Scientist: Which surface does the nanobody cover? The target is the 50S ribosomal protein L29 from Xanthobacter, possibly just one domain: MTVSLRHQAEEAELDLMEYRDWIEILSGTQDEKARRTPEQLANMRIRLGRKEAIAETLGRLADRADARRAAEQGSTAA

The starting binder is: EVQLVESGGGVVQPGGSLRLSCVASRIPVSSISMAWYRQTPGNQRDWLATIFLSGKLGYADSVKGRFTVSRDNAKNTVYLQMNSLRPEDTALYYCRDNRNGYWGQGTLVTVSS

Here is the predicted structure of the unmutated complex.
Amino acid sequence: MTVSLRHQAEEAELDLMEYRDWIEILSGTQDEKARRTPEQLANMRIRLGRKEAIAETLGRLADRADARRAAEQGSTAA
Amino acid sequence: EVQLVESGGGVVQPGGSLRLSCVASRIPVSSISMAWYRQTPGNQRDWLATIFLSGKLGYADSVKGRFTVSRDNAKNTVYLQMNSLRPEDTALYYCRDNRNGYWGQGTLVTVSS
Repeated sequence: MTVSLRHQAEEAELDLMEYRDWIEILSGTQDEKARRTPEQLANMRIRLGRKEAIAETLGRLADRADARRAAEQGSTAA
Repeated sequence: EVQLVESGGGVVQPGGSLRLSCVASRIPVSSISMAWYRQTPGNQRDWLATIFLSGKLGYADSVKGRFTVSRDNAKNTVYLQMNSLRPEDTALYYCRDNRNGYWGQGTLVTVSS
């Protein structure tokens, strides 16, 4: 299955947003089994940074690809 | 400013069911992650369920299989369907916009024979 850069960027953004939500949930829960320590949360925030970088990079690539496609469409629309 | 209003709380017998509603204003529920929490006296609010931006669902172990979260974009409402209720589910229930940190005012659920 071939996945467009725009689709990949959208999936990375959703994954990033879900991970942010999980950090907040796990930092606030009263359930001792689910609750994360400060060290565990710090490690999750490091991983969050990697997800942010991936989403940003895919977003820029998707924007560039969309712009190239739009320019190609405009040049053929005479 | 975003406002969230919970409703649907009440008194119900053990084993019964209730459906809670969380109506949002000034922001589409389809554009945010929405969560349900509950609070008993003397305790912090405790997470129950989330409908993520993607539409994926998450549940706390204590309610998995009994509670279902859902979203109706046309009514700009998020629901919590609560089945097989137990006395320990008695609490003040809140919805929350996880992205912006807004809370509703709460709706009381009492499970008592």

Colleague: It covers a helical stretch and the following loop, where the target's hydrophobic Leu14, Trp22 and Ile25 lie among acidic Glu18, Asp21 and Glu24. Numbering is sequential along each chain, not by an antibody scheme. All structures and binding changes here are computed, not measured.

Scientist: What happens with binder Thr50 to Phe and Leu53 to Pro, both in CDR2?

Colleague: The variant scores above the start and becomes the reference, the best design so far. Thr50 only grazes target Ile25, whereas Phe50 lies against Trp22 and Ile25. Pro53 keeps leucine's contact with target Leu14 and adds Met17 and Glu18. Nearby, the binder's Ser54 gains a backbone hydrogen bond to Glu18. A closer fit probably explains the gain, though neither replacement can be credited alone.

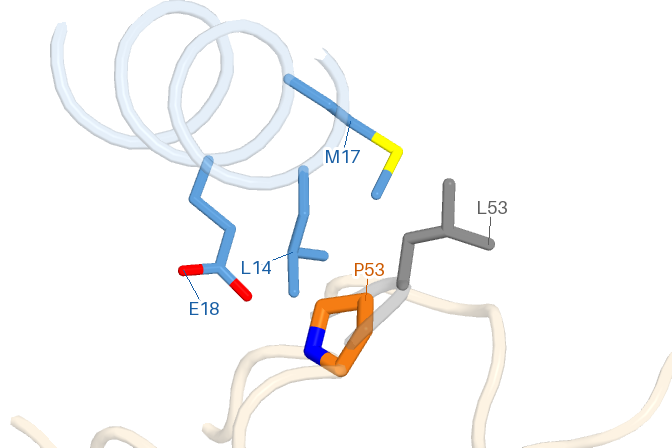
Leu53 to Pro beside target Leu14, Met17 and Glu18, with the old side chain gray, the new one orange and target residues blue. In every panel, a dashed line is a polar contact in that particular model; a bond that most other predictions lack is treated as absent in the text.

Scientist: And Arg96 to Tyr, in CDR3?

Colleague: That is predicted to diminish binding sharply. Arg96 forms a salt bridge with target Glu24, which uncharged tyrosine cannot replace. The variant has no reliable placement on the target, suggesting that the charge pair helps anchor the binder.

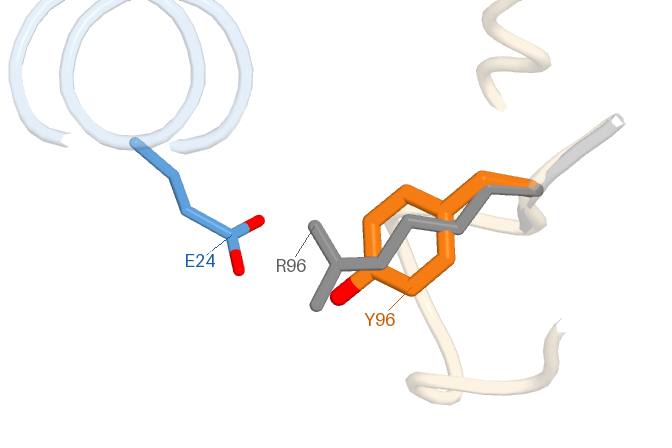
Arg96 to Tyr near target Glu24, overlaid on the earlier design's pose.

Scientist: What about Phe52 to Glu, in CDR2?

Colleague: It ranks far lower, and its binding position is uncertain. The phenylalanine ring rests against target Glu18, Asp21, Trp22 and Ile25. Glutamate removes that broad nonpolar surface and would bring negative charge beside two acids, both plausible costs.

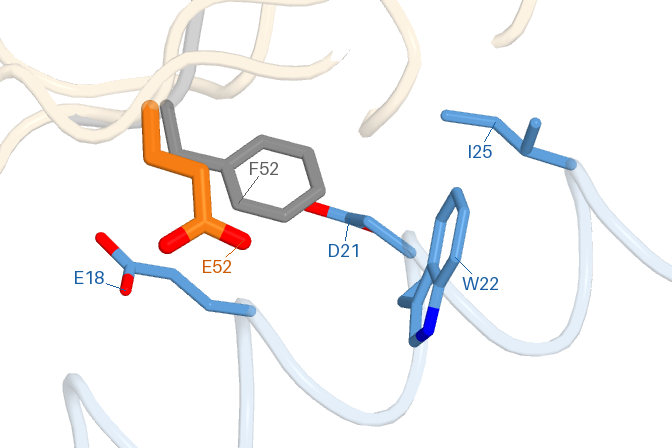
Phe52 to Glu, overlaid on the earlier pose, with target Glu18, Asp21, Trp22 and Ile25.

Scientist: How does Arg99 to His, in CDR3, fare?

Colleague: The modelled interaction gets stronger, so His99 is carried into the reference. Both side chains touch target Met17, and the binder's Lys56 actually loses its salt bridge to target Glu18. The contacts don't explain this improvement.

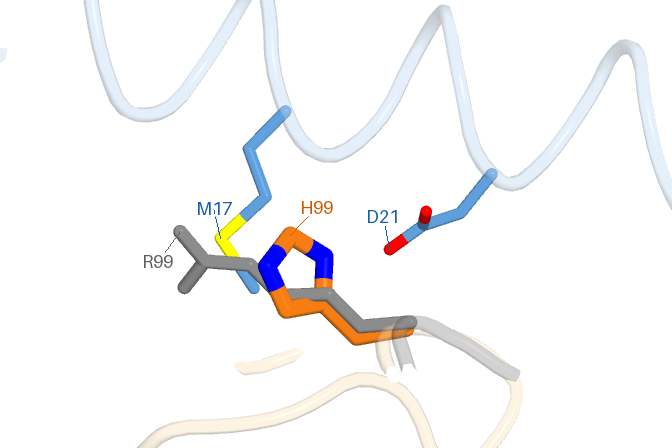
Arg99 to His beside target Met17 and Asp21.

Scientist: What does Phe50 to Trp do?

Colleague: It scores far below the reference, with no dependable docking arrangement. Phe50 sits against target Trp22 and Ile25. Tryptophan is also aromatic, but its double ring may be too large for that space.

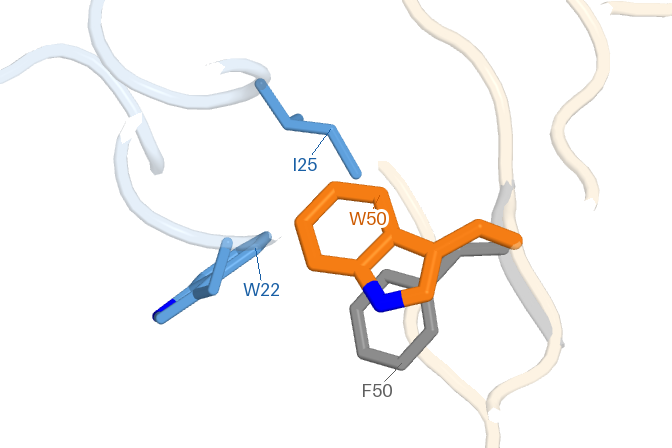
Phe50 to Trp, overlaid on the earlier pose, with target Trp22 and Ile25.

Scientist: And Phe52 to Arg?

Colleague: That is expected to hurt badly. In this reference the ring contacts target Glu18, Trp22 and Ile25, and with arginine the binder finds no clear position. Positive charge might seem suited to the neighboring acids, but both charges fare poorly here, pointing to loss of the ring as the shared problem.

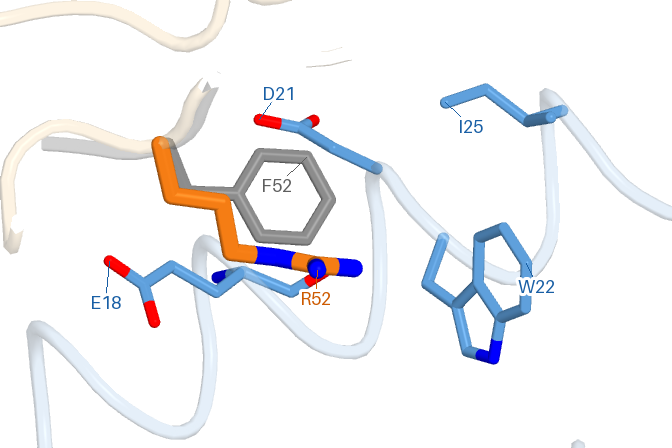
Phe52 to Arg, overlaid on the earlier pose, with target Glu18, Asp21, Trp22 and Ile25.

Scientist: What about Asn98 to Tyr, in CDR3?

Colleague: The variant ranks lower. Asn98 only brushes target Asp21 and Ile25, while tyrosine presses against both and Glu24, and the binder's His99 loses contact with target Met17. Touching more of the target is evidently not enough; the large, rigid ring may fit awkwardly.

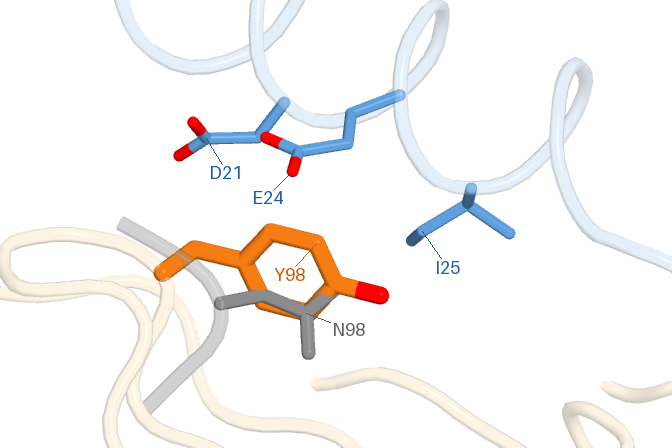
Asn98 to Tyr beside target Asp21, Glu24 and Ile25.

Scientist: Suppose Phe50 to Met comes together with Asn98 to Val?

Colleague: The pair scores about level with the reference, which stays. Met50 keeps the contacts with target Trp22 and Ile25, and Val98 settles against Asp21, Glu24 and Ile25. Elsewhere, binder Lys56 regains its salt bridge, but binder Asp46 loses its hydrogen bond to target Thr29, and binder Asp61 comes close to the like-charged target Asp31. Gains and losses may cancel, and the two replacements cannot be judged separately.

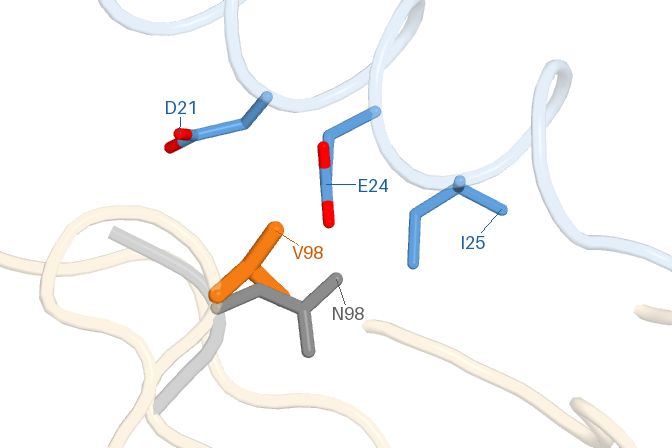
Asn98 to Val beside target Asp21, Glu24 and Ile25.

Scientist: And Phe52 to Met with His99 to Tyr?

Colleague: The modelled interaction gets much weaker, and the complex cannot be placed reliably. Flexible methionine replaces the flat ring against target Glu18, Trp22 and Ile25, while a larger ring replaces histidine at target Met17. Either could be responsible.

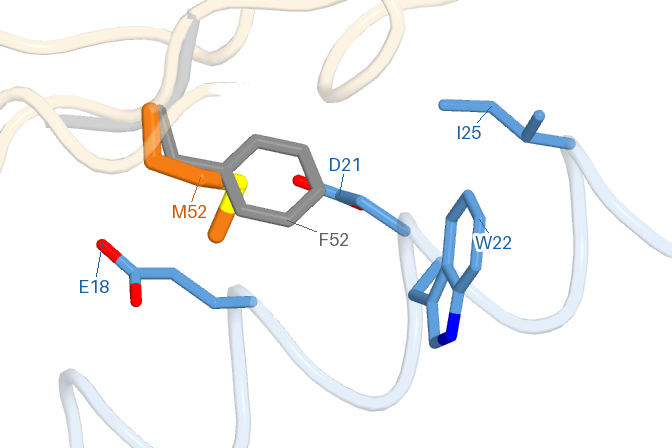
Phe52 to Met, overlaid on the earlier pose, with target Glu18, Asp21, Trp22 and Ile25.

Scientist: What happens with His99 to Asn alone?

Colleague: It is predicted to diminish binding greatly, leaving no trustworthy pose. Histidine leans on target Met17, and the smaller asparagine may offer too little surface there. That single contact hardly accounts for so large a drop, though.

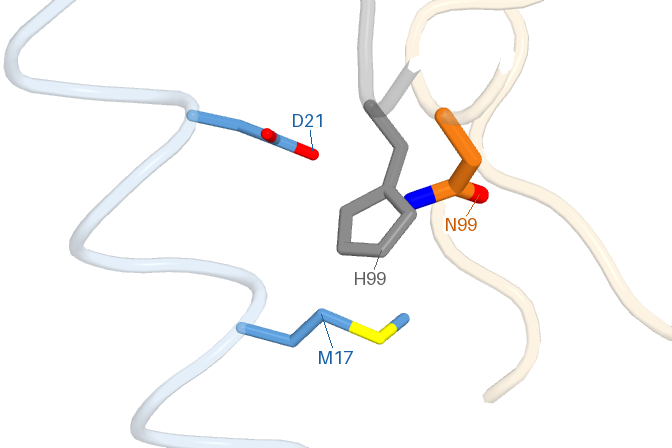
His99 to Asn near target Met17 and Asp21.

Scientist: How about Lys56 to Arg, in CDR2?

Colleague: This one scores below the reference. Lys56 has no lasting contact with the target at this point, while arginine forms a salt bridge with target Glu18. That looks favorable, so the contacts leave the decline unexplained. In general, an exposed salt bridge may gain little, because both partners give up interactions with water.

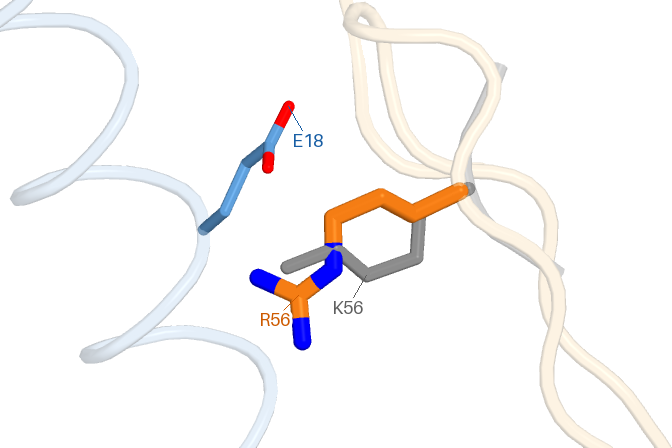
Lys56 to Arg beside target Glu18.

Scientist: What about Ser33 to His, in CDR1, with Pro53 to Tyr?

Colleague: Together they rank far lower, with no well-defined binding position. Ser33 hydrogen-bonds to target Asp21, and Pro53 nestles against target Leu14, Met17 and Glu18. Both replacements put larger rings where compact residues sit, so crowding at either site is plausible.

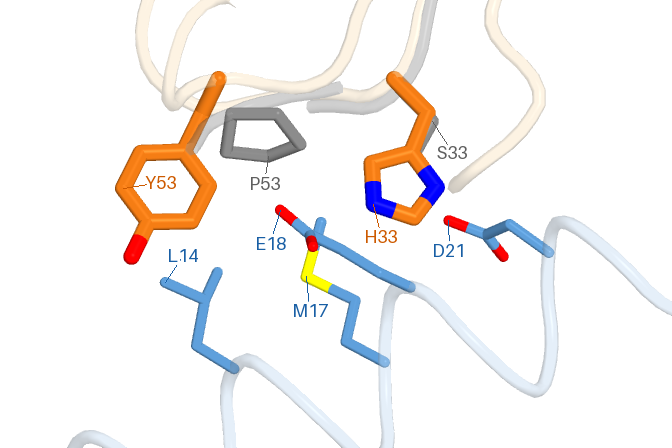
Pro53 to Tyr and Ser33 to His, overlaid on the earlier pose, with target Leu14, Met17, Glu18 and Asp21.

Scientist: And Phe52 to Val?

Colleague: It is expected to hurt severely, and the docking becomes uncertain. Valine is nonpolar but probably too short to span target Glu18, Trp22 and Ile25 as the ring does. Hydrophobicity alone seems insufficient here.

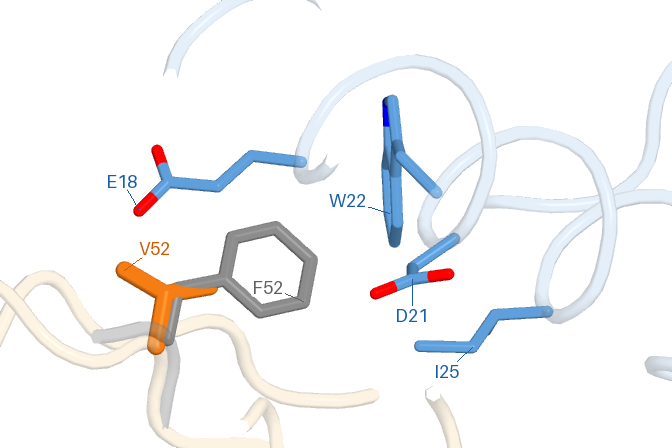
Phe52 to Val, overlaid on the earlier pose, with target Glu18, Asp21, Trp22 and Ile25.

Scientist: What does Asn98 to Ile do?

Colleague: It is predicted to boost binding, and the variant becomes the reference. Where asparagine makes only glancing contact, isoleucine fits against target Asp21, Glu24 and Ile25. Binder Arg96 also lies closer against Glu24, while His99 loses Met17. Tyrosine reaches the same three residues and gives up the same contact, so the difference is probably shape: a medium-sized aliphatic chain seems to suit this spot better than a bulky ring.

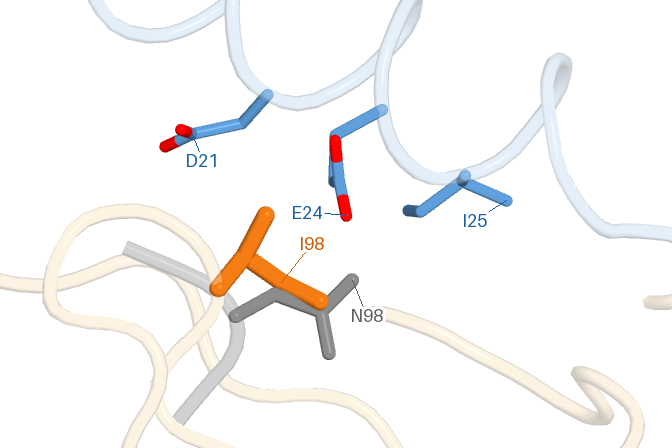
Asn98 to Ile beside target Asp21, Glu24 and Ile25.

Scientist: And Ile32 to Val, in CDR1?

Colleague: The modelled interaction is essentially unchanged, so Ile32 stays. Isoleucine just skims target Met17, and valine makes no consistent contact. Binder His99 recovers Met17, while Phe52 loses target Asp21 and Ile25. Position 32 appears peripheral enough to tolerate this trimming.

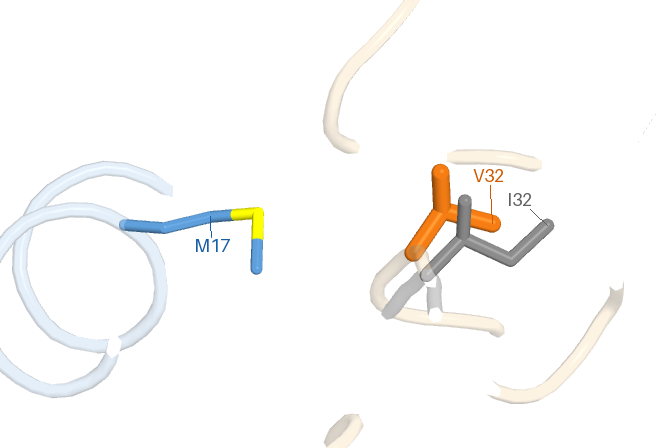
Ile32 to Val near target Met17.

Scientist: How do Phe52 to Trp and Pro53 to Asp fare together?

Colleague: They score far below the reference, without a credible pose. Tryptophan could overfill the space against target Glu18, Asp21, Trp22 and Ile25. Aspartate would trade proline's snug contacts with target Leu14, Met17 and Glu18 for a negative charge beside that glutamate. The blame cannot be divided.

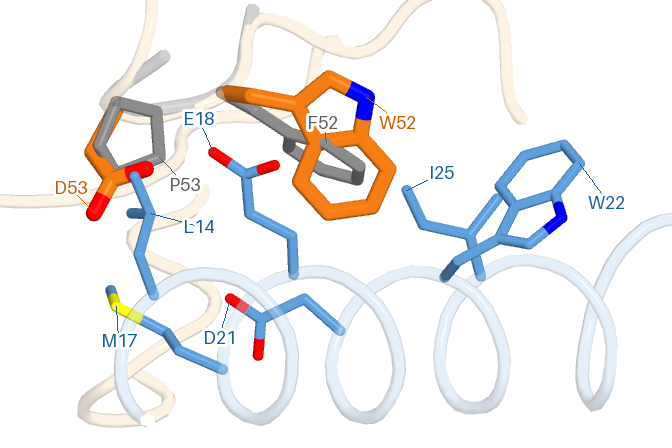
Phe52 to Trp and Pro53 to Asp, overlaid on the earlier pose, with target Leu14, Met17, Glu18, Asp21, Trp22 and Ile25.

Scientist: What about Ser33 to Asp with Phe52 to Ser?

Colleague: The modelled interaction gets far weaker, and no position on the target is convincing. Aspartate would face target Asp21 with a like charge where Ser33 offers a hydrogen bond, and serine at 52 would leave the ring's space by target Trp22 and Ile25 mostly empty. Either or both may matter.

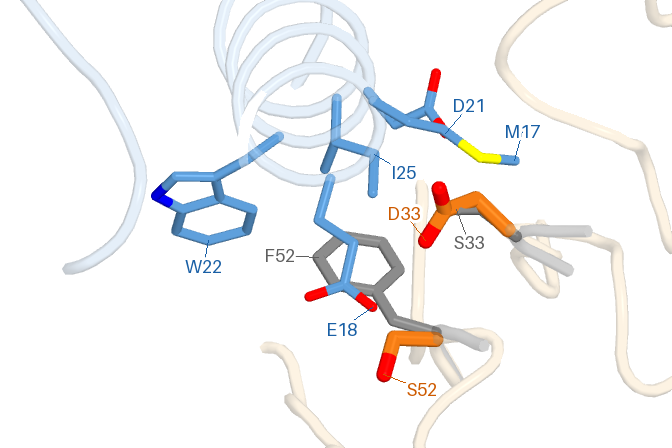
Phe52 to Ser and Ser33 to Asp, overlaid on the earlier pose, with target Met17, Glu18, Asp21, Trp22 and Ile25.

Scientist: Which design comes out best overall?

Colleague: The one combining Thr50 to Phe, Leu53 to Pro, Arg99 to His and Asn98 to Ile. It ranks far higher than the start, and its interface is predicted with confidence: EVQLVESGGGVVQPGGSLRLSCVASRIPVSSISMAWYRQTPGNQRDWLAFIFPSGKLGYADSVKGRFTVSRDNAKNTVYLQMNSLRPEDTALYYCRDIHNGYWGQGTLVTVSS

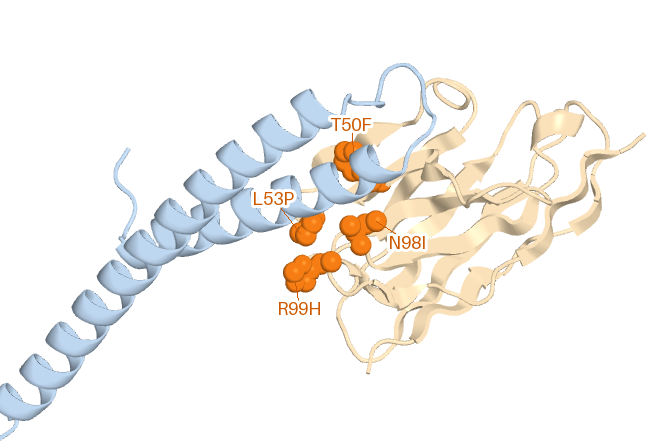
The whole final complex, with the target pale blue, the binder pale orange and side chains that differ from the start as orange spheres.

Scientist: So what does this target want from a binder?

Colleague: The predictions favor a well-fitted hydrophobic cover over target Trp22 and Ile25, supplied by binder Trp47, Phe50 and Phe52, with aliphatic Ile98 spanning target Asp21, Glu24 and Ile25. Compact Pro53 meets target Leu14, Met17 and Glu18, though its benefit is seen only together with Phe50. Histidine is preferred at binder position 99, for unclear reasons.

Around that core, they favor polar partners for the target's acids: small Ser33 for Asp21, Ser54 for Glu18 and positive Arg96 for Glu24. Binder Asp46 hydrogen-bonds to Thr29 and Gln30 in the target's loop, but is never varied.

They argue against replacing Phe52, losing the charge at 96, or putting tryptophan at 50, tyrosine at 98, asparagine at 99 or arginine at 56. Bulky or acidic residues at 33 and 53 look risky too, although they appear only in paired replacements. Overall, the predictions favor side chains of matching size and shape over simply adding bulk or salt bridges.